Mutating an antibody Fv against a carboxypeptidase-like domain

The target is a carboxypeptidase-like regulatory domain-containing protein from Algoriphagus.

Target sequence: MDKPTATPIVRGQIINKDASPIIGATVIVEGTTTGTVSDANGFFELDLSLFTKKGVTLMLHYIGKETKSVDLKIIDLPKSLGQIKLKDALLK

Starting Fv, with heavy chain (HC) and light chain (LC) each numbered sequentially: VH: QVQLVQSGAEVKKPGASVKLSCKASGFIFTNYAISWVRQAPGQGLEWMGEIVPIIDKANYAQKFQGRVTITADTSTSTAYMELSSLRSEDTAVYYCARVPVGNLQSYSSPNKGILDSWGQGTLVTVSS VL: DIQMTQSPSSLSASVGDKVTITCHASQGIYNALAWYQQKPGKAPKPLIYAASKLQSGVPSRFSGGGSGADYTLTISSLQPEDFATYYCQQRYDSPYTFGQGTKVEIK

A model of the two together, with the target as the first chain:
């Protein structure tokens, strides 16, 4: 019996510039309705099993922060992105 | 209670544009995407496009690319669909409907891919 | 685009009958399939998501099945309120296309 294939999950921690966690930041696969939010410690986990033959772009969004995008190849999952800092958005 | 209330019926001439609204209430608007689906008389459902308001990104069926614009105003919890260069074959009932965006409401909920609440529909009639 | 083909286009059935409707996708869609019920003059109503999971408030006589490119909606014992048109929709890849519909009529 072959071992089960590892689930293509991406993980990370969304933080401020001072390393404090960002709670409730939105993580969405661009062009889809697949997404999640960061928890009380800034961690997120997103199951990308529906995208097994695609590259995807994650959009990381929080009010008052510059939206960040992260490109992924599904073949590299499961993967941790480590800590991801969001920069304050510049007011015009 | 979850509601999507759409703007009233429209009568248009060929070549004109129409802009329809879809006002949401009873749920957190930014936790959902809004689809626009039309149905010509006696015909099936046709997906036109969908917006994810929290990231302000819309996707369109290729058939409508260049003629349709879908927008959302998060401050009023309202989605809009504008269709230009109208033709008689655009005569249809136009629906808006919501679909959950992933697990924005809960880490434990699986992604639900279904239009789980629909507006009442707006009839657009295009005639000379 | 992923094309969705429903079969049959229409059927006539009696109360109590078991009804099965099929939906074929032009490629595998990994169970990203929804089913809807629509009655004349009304907006569609959600029934099934993720190919087999019942939407809240949907009677247990409705069930969904299938995998890959081929999916089914089954009504185990047809009721008077089930005479309607049924649509599948894939939500695997944009554009999120519908099947052409299956009309279930009373015999």
């Amino acid at each position: 019996m072959d071992k089960p294939t590892a689930t293509p999950i991406v993980r990370g921690q969304i933080i401020n510039k001072d390393a404090s966690p960002i709670i409730g930041a939105t993580v969405i696969v661009e062009g889809t309705t697949t997404g999640t939010v960061s928890d009380a410690n800034g961690f997120f986990e997103l199951d990308l099993s529906l995208f097994t033959k695609k590259g995807v772009t994650l959009m990381l969004h929080y009010i008052g922060k510059e939206t960040k995008s992260v490109d992924l190849k599904i073949i590299d999952l499961p993967k941790s992105l480590g800590q991801i800092k969001l920069k304050d958005a510049l007011l015009k | 209670q979850v509601q999507l209330v759409q703007s009233g019926a429209e009568v248009k001439k060929p070549g004109a544009s129409v802009k329809l609204s879809c006002k949401a209430s009873g749920f957190i608007f930014t936790n959902y995407a809004i689809s626009w689906v039309r149905q010509a008389p006696g015909q099936g459902l046709e997906w036109m496009g969908e917006i994810v308001p929290i990231i302000d990104k819309a996707n369109y069926a290729q058939k409508f690319q260049g003629r349709v614009t879908i927008t959302a105003d998060t401050s009023t919890s309202t989605a809009y669909m504008e269709l230009s260069s109208l033709r008689s074959e655009d005569t249809a009932v136009y629906y808006c409907a919501r679909v959950p965006v992933g697990n924005l409401q809960s880490y434990s909920s699986p992604n639900k891919g279904i239009l789980d609440s629909w507006g009442q529909g707006t009839l657009v009639t295009v005639s000379s | 685009d992923i094309q969705m083909t429903q079969s049959p286009s229409s059927l006539s059935a009696s109360v109590g009958d078991k009804v099965t409707i099929t939906c074929h996708a032009s490629q595998g869609i990994y169970n990203a399939l929804a089913w809807y019920q629509q009655k004349p003059g009304k907006a569609p109503k959600p029934l099934i998501y993720a190919a087999s999971k019942l939407q809240s408030g949907v009677p247990s006589r409705f069930s969904g099945g299938g995998s890959g490119a081929d999916y089914t909606l089954t009504i185990s014992s047809l009721q008077p309120e089930d005479f309607a048109t049924y649509y599948c929709q894939q939500r695997y890849d944009s554009p999120y296309t519908f099947g052409q519909g299956t009309k279930v009529e009373i015999k």

All structures and binding effects described here are predicted by computation, and none is measured.

1. HC G113->D is predicted to bind about as well as the starting design. The glycine, in CDR-H3, has no stable contact with the target, whereas aspartate hydrogen bonds to target T33. Burying a carboxylate costs it water, which may cancel the value of the bond. The starting design remains the running best.

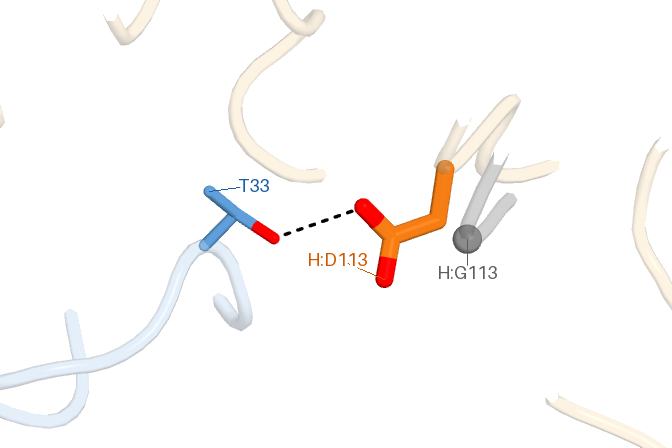
HC G113->D beside target T33, with the old side chain in gray, the new one in orange and the target in blue. The close-ups each come from a single predicted structure, whose polar contacts are dashed; the discussion ignores those that don't recur across predictions.

2. LC A32->V is expected to enhance affinity, and becomes the running best. This CDR-L1 alanine makes no lasting contact, but valine just reaches target L50, a nonpolar loop residue. HC N111 gains a hydrogen bond to the target T33 backbone, while HC V101 and L104 lose some packing. Better cover for the leucine is a plausible benefit, although so light a touch explains little.

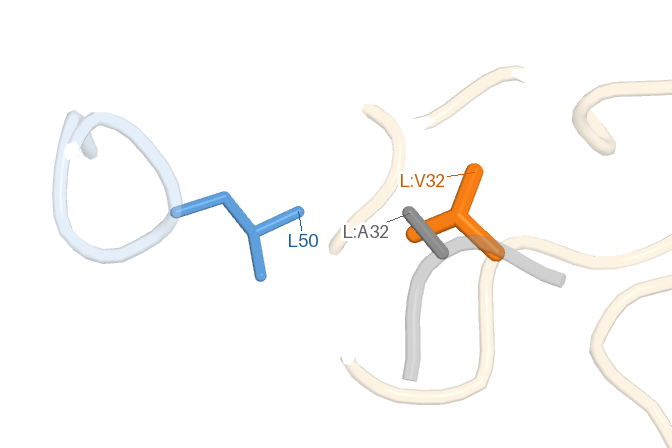
LC A32->V beside target L50.

3. HC N103->G is predicted to bind better and is carried forward. The CDR-H3 asparagine makes a backbone hydrogen bond with target G35 and packs against target L46; glycine only grazes the target strand G35 to V37. Its neighbors gain packing: HC V101 with target T33, HC L104 with target T26 and HC K57 with target M59. Removing the side chain probably lets the loop settle more favorably.

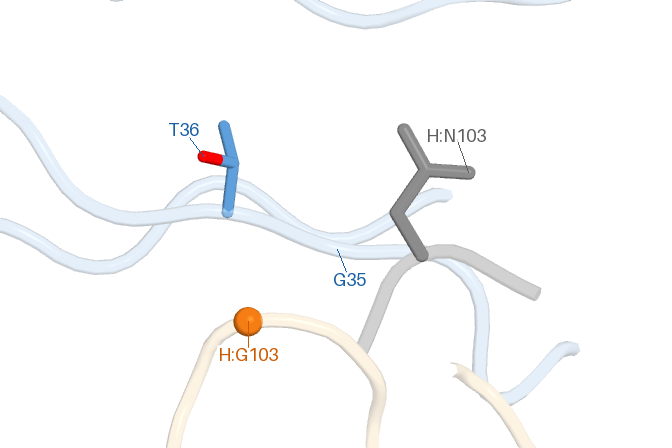
HC N103->G near target G35 and T36, with the old binder laid onto the new pose.

4. HC G103->L + HC L104->T is expected to reduce affinity and is dropped. The new leucine lies against target T26, I28 and V37, while position 104 trades packing on target T26 for a backbone hydrogen bond to target T36. HC G102 and Q105 also gain contacts along that strand, but HC V99 and N111 lose contact with target T33. A rearranged CDR-H3 may cost more than the new packing returns; the share of each mutation is unknown.

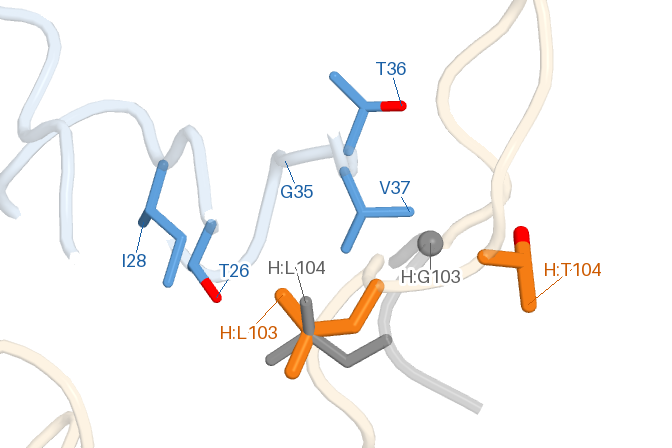
HC G103->L + HC L104->T among target T26, I28, G35, T36 and V37.

5. LC Y96->F leaves predicted binding essentially unchanged, so the running best stands. The CDR-L3 tyrosine hydrogen bonds to the backbone of target G31. Phenylalanine lacks the hydroxyl and only brushes that residue, while LC D93 switches its salt bridge from target K53 to K54. The hydroxyl's bond appears to add little.

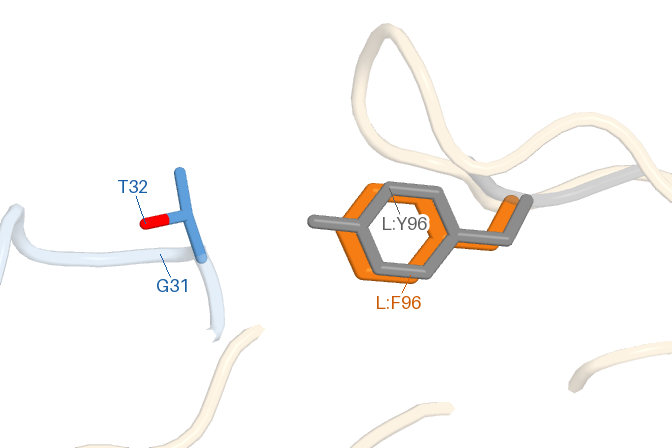
LC Y96->F near target G31 and T32.

6. HC I54->S is predicted to bind far worse and is discarded. The CDR-H2 isoleucine packs against the target strand residues T26 and H61. Serine keeps the backbone hydrogen bond to target H61 but loses the packing, and HC N111 loses its bond to target T34. The size of the penalty suggests that this surface needs nonpolar cover, which a small polar side chain cannot give.

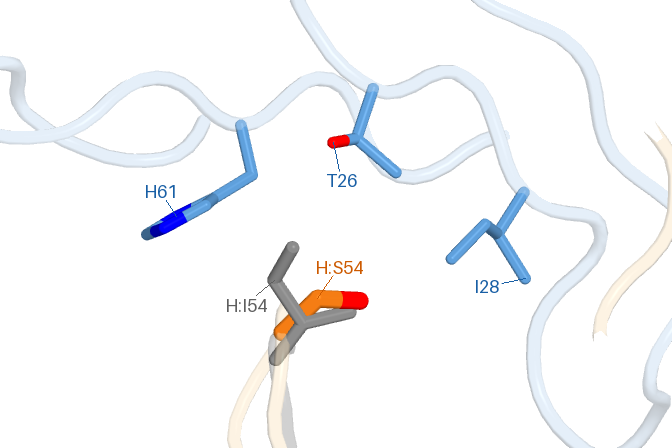
HC I54->S near target T26, I28 and H61.

7. LC Y30->K + LC Y92->L is expected to enhance affinity, giving a new running best. In CDR-L1, Y30 packs against target L50 and T52; lysine stays against the leucine and hydrogen bonds to the target S49 backbone, as suits a long carbon chain with a polar tip. In CDR-L3, position 92 exchanges hydrogen bonds to target L50 and T52 for packing against both. LC D93 swaps its salt bridge with target K53 for a hydrogen bond to target T52. The pair seems to fit this loop better, but neither mutation can be credited alone.

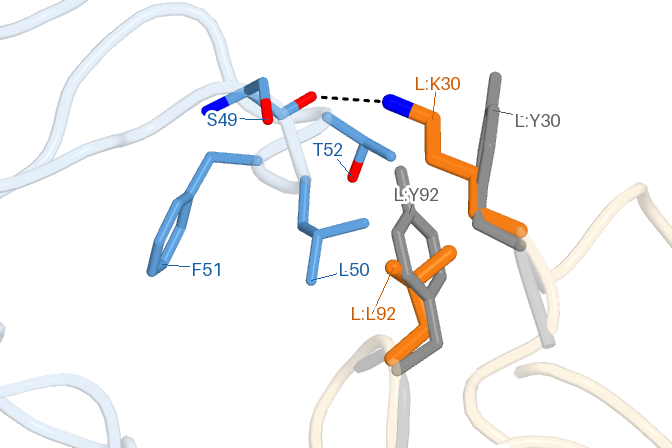
LC Y30->K + LC Y92->L along target S49, L50, F51 and T52.

8. LC L92->Q makes no appreciable difference to predicted affinity, and leucine is retained. Glutamine replaces packing against target L50 and T52 with a hydrogen bond to the L50 backbone, and LC V32 loses its packing on that residue. The bond may offset the lost packing, so this position seems to accept either chemistry.

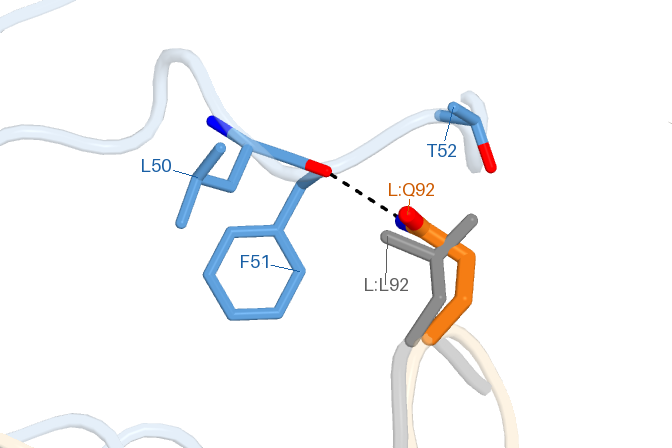
LC L92->Q beside target L50, F51 and T52.

9. HC I54->Y + HC P100->I + HC Y107->W is predicted to bind much worse and is set aside. In the running best, HC I54 rests on target T26 and H61, HC P100 grazes target T33, and HC Y107 lies along target V37 to D39. The candidate cannot be placed reliably on the target, so its contacts are unknown. Crowding by the larger rings is a possible cause, as is losing the proline's restraint on CDR-H3.

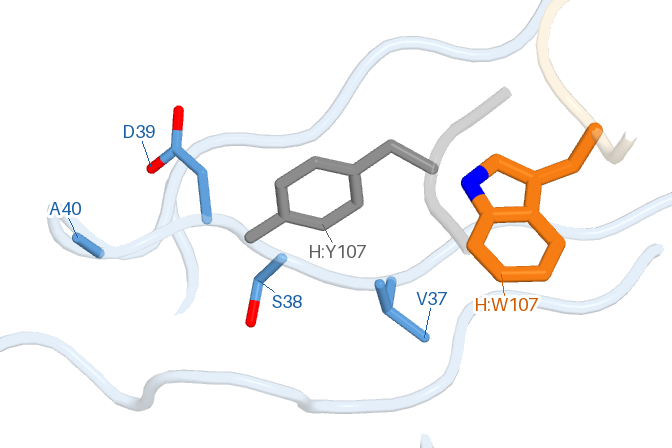
HC Y107->W near target V37 to A40, with the candidate laid onto the earlier design's pose.

10. LC Y96->F, now made alongside LC K30 and L92, is predicted to bind about the same and is not adopted. The hydrogen bond to the target G31 backbone again gives way to a light touch, and LC L92 and D93 lose contact with target T52. A similar result in two backgrounds strengthens the case that the hydroxyl is dispensable.

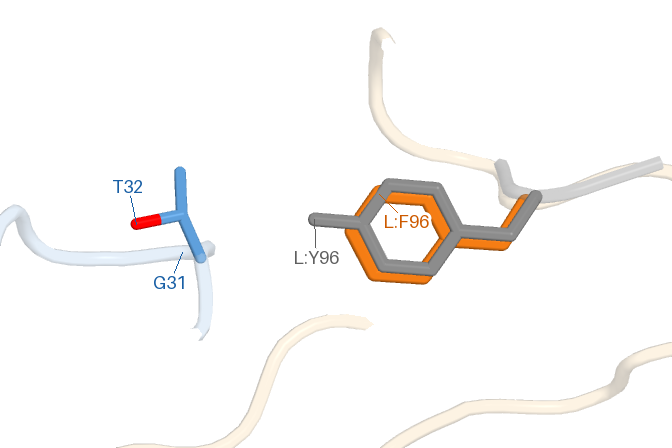
LC Y96->F next to target G31 and T32.

11. HC V101->T is expected to reduce affinity sharply, so valine stays. This CDR-H3 valine packs against target I28 and T33, whereas threonine holds only T33. Other contacts go too: HC V99 with target T33, HC N111 with target T34 and the packing of HC K57 on target E30. Threonine has nearly the shape of valine, with a hydroxyl in place of a methyl, so the likely problem is polarity next to the target's isoleucine.

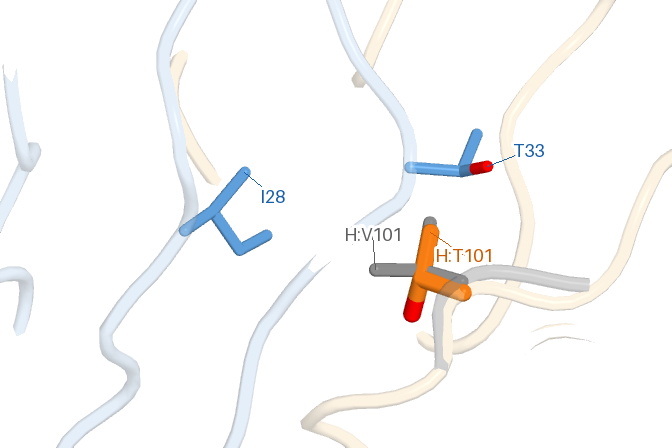
HC V101->T beside target I28 and T33.

12. HC Y107->M has little effect on predicted binding and is not carried forward. The CDR-H3 tyrosine packs along target V37 to D39 and hydrogen bonds to the S38 backbone. Methionine keeps the packing on target V37 and D39 without the bond; HC L104 gains target I28, and LC L92 loses target T52. A flexible nonpolar chain apparently serves as well as the ring.

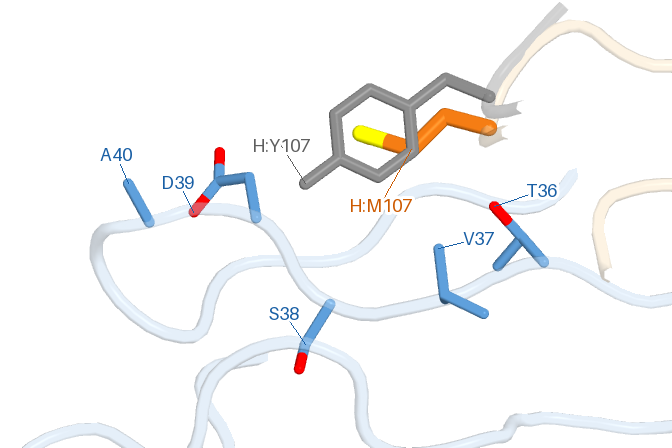
HC Y107->M along target T36 to A40.

13. HC P53->V is predicted to bind much like the running best, which is unchanged. Neither residue at this CDR-H2 position makes steady contact with the target. HC V52 gains packing on target I28 while HC N111 loses its bond to the target T33 backbone, and these indirect effects may balance.

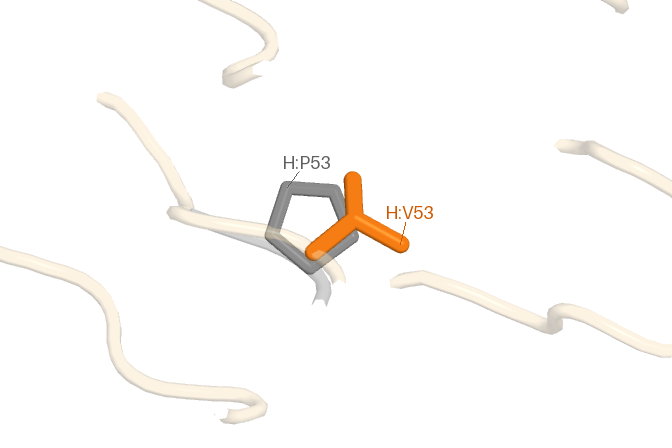
HC P53->V, with no target residue close enough to be drawn.

14. HC G103->S is predicted to bind worse, and glycine is kept. Where glycine skims target G35 to V37, serine forms a backbone hydrogen bond with G35. However, HC V99 and N111 lose their packing on target T33, as they do with leucine in candidate 4, and HC K57 leaves target M59. Even a small side chain here seems to disturb the surrounding fit.

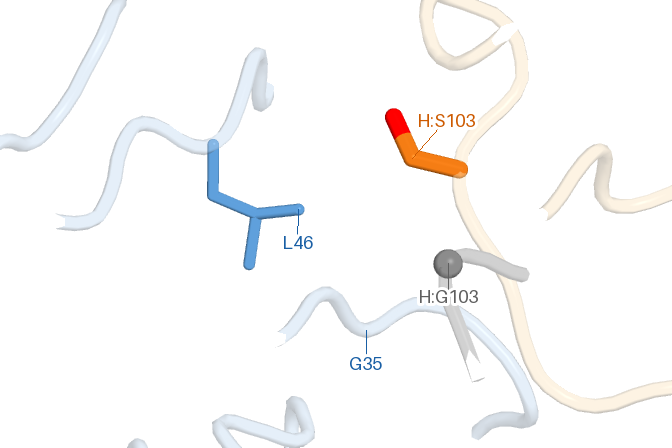
HC G103->S near target G35 and L46, with the old binder laid onto the new pose.

15. HC Q105->A + HC S106->Y + HC G113->D is expected to enhance affinity and becomes the running best. None of the three original CDR-H3 residues has a stable target contact. Alanine has none either, tyrosine grazes target T33, and aspartate hydrogen bonds to it. HC G103 gains a backbone bond with target G35, while HC N111 loses its bonds to target T33 and HC I54 its packing on target T26. Since HC G113->D alone is neutral in candidate 1, the gain may involve the other mutations or the changed background, perhaps through loop shape.

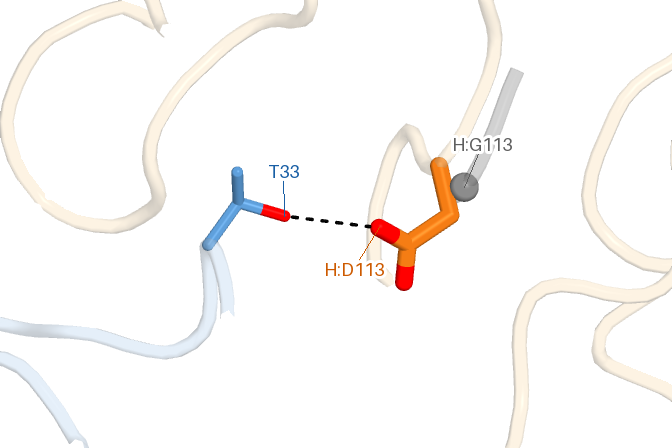
HC G113->D beside target T33.

16. With HC K57->S + HC P100->I, predicted binding is far worse, and the pair is dropped. The CDR-H2 lysine forms a salt bridge with target E30 and packs against E30 and M59; the short, uncharged serine only brushes target E30 and G31. Isoleucine grazes target T33 as proline does, but HC V99 loses its packing there. The missing charge pair is a likely cost, although HC P100->I also appears in candidate 9 and may contribute to both losses.

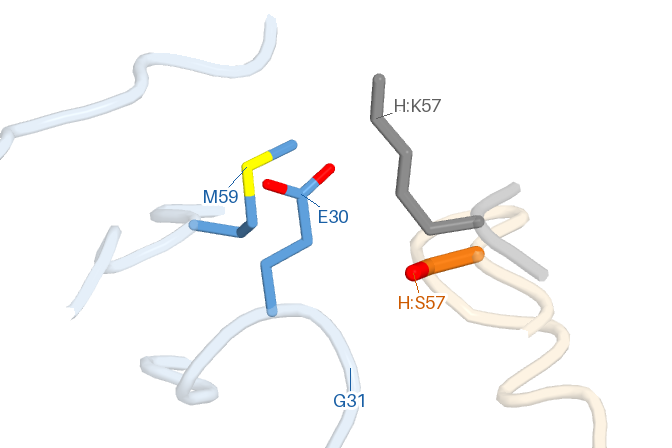
HC K57->S near target E30, G31 and M59.

17. LC K30->Y + LC V32->A + LC Y96->F is expected to reduce affinity and is not kept. The restored tyrosine packs against target T52 instead of engaging S49 and L50, alanine falls short of target L50, and phenylalanine gives up the bond to target G31. LC D93 regains its salt bridge with target K53, evidently too little to compensate. Because LC Y96->F is neutral in candidates 5 and 10, the two reversions beside target L50 are the likelier cause.

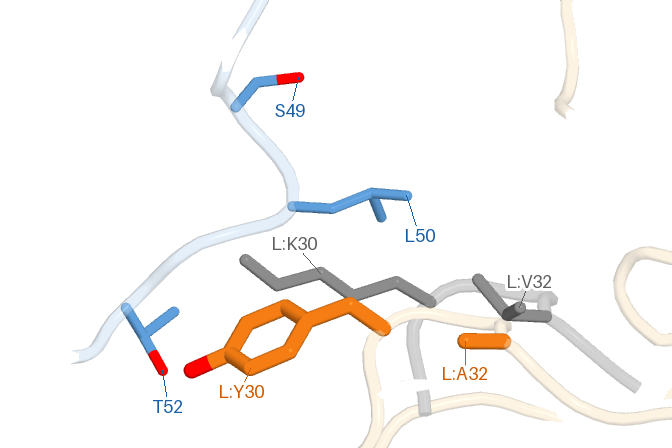
LC K30->Y + LC V32->A near target S49, L50 and T52.

18. HC G103->S, made in the current CDR-H3, is predicted to bind far worse, so the running best stands. Serine keeps glycine's backbone bond with target G35 and adds a hydrogen bond to target T36. HC L104 gains packing on target T36 and V37, and HC I54 on target T26. These contacts do not explain the loss. Since asparagine, serine and the leucine-containing pair all trail glycine, the loop may need a backbone shape that glycine adopts most easily.

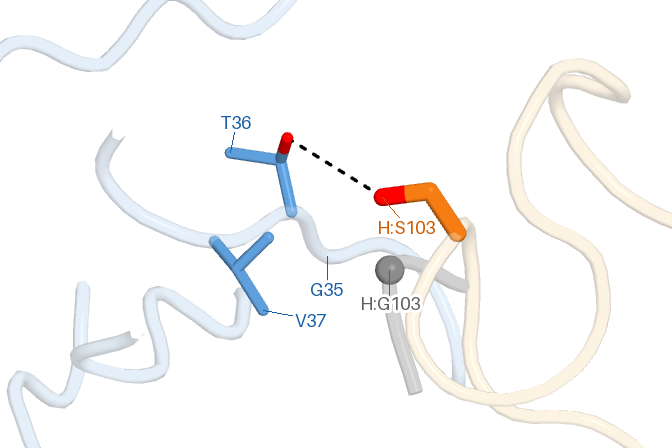
HC G103->S along target G35, T36 and V37.

The best design overall is candidate 15, which carries HC N103->G + HC Q105->A + HC S106->Y + HC G113->D + LC Y30->K + LC A32->V + LC Y92->L. It is predicted to bind far better than the starting design, and its interface is modelled with confidence.

Final sequence: VH: QVQLVQSGAEVKKPGASVKLSCKASGFIFTNYAISWVRQAPGQGLEWMGEIVPIIDKANYAQKFQGRVTITADTSTSTAYMELSSLRSEDTAVYYCARVPVGGLAYYSSPNKDILDSWGQGTLVTVSS VL: DIQMTQSPSSLSASVGDKVTITCHASQGIKNVLAWYQQKPGKAPKPLIYAASKLQSGVPSRFSGGGSGADYTLTISSLQPEDFATYYCQQRLDSPYTFGQGTKVEIK

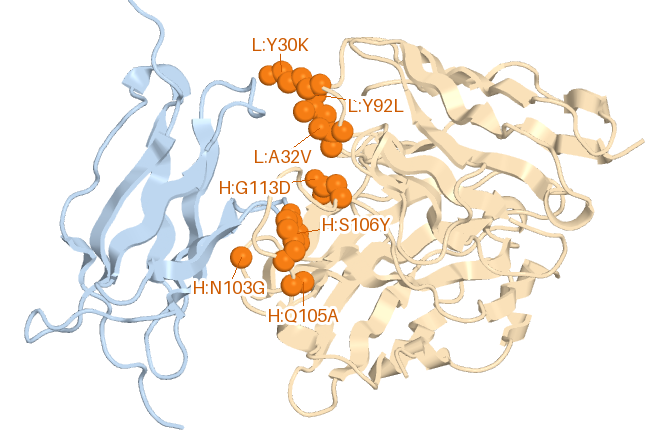
The final complex, with the target in pale blue, the binder in pale orange and the side chains that differ from the start as orange spheres.

The predictions favor nonpolar cover for the target's strand surface: isoleucine at HC 54 against target H61, and valine at HC 101 against target I28 and T33. HC I55 and L104 add packing on target I28, M59 and T26. At HC 103 they favor glycine, which joins HC G102 in backbone bonding to target G35 and T33, with HC D113 also bonding to target T33. They support keeping lysine at HC 57 opposite target E30 and proline at HC 100, though neither is changed in isolation. Around target L50 they favor valine at LC 32, and lysine at LC 30 together with leucine or glutamine at LC 92.

There is latitude at LC 96, HC 53 and HC 107, where phenylalanine, valine and methionine respectively are tolerated. The changes to avoid, on these predictions, are small polar residues at HC 54 or 101 and a side chain at HC 103, even one that adds a hydrogen bond.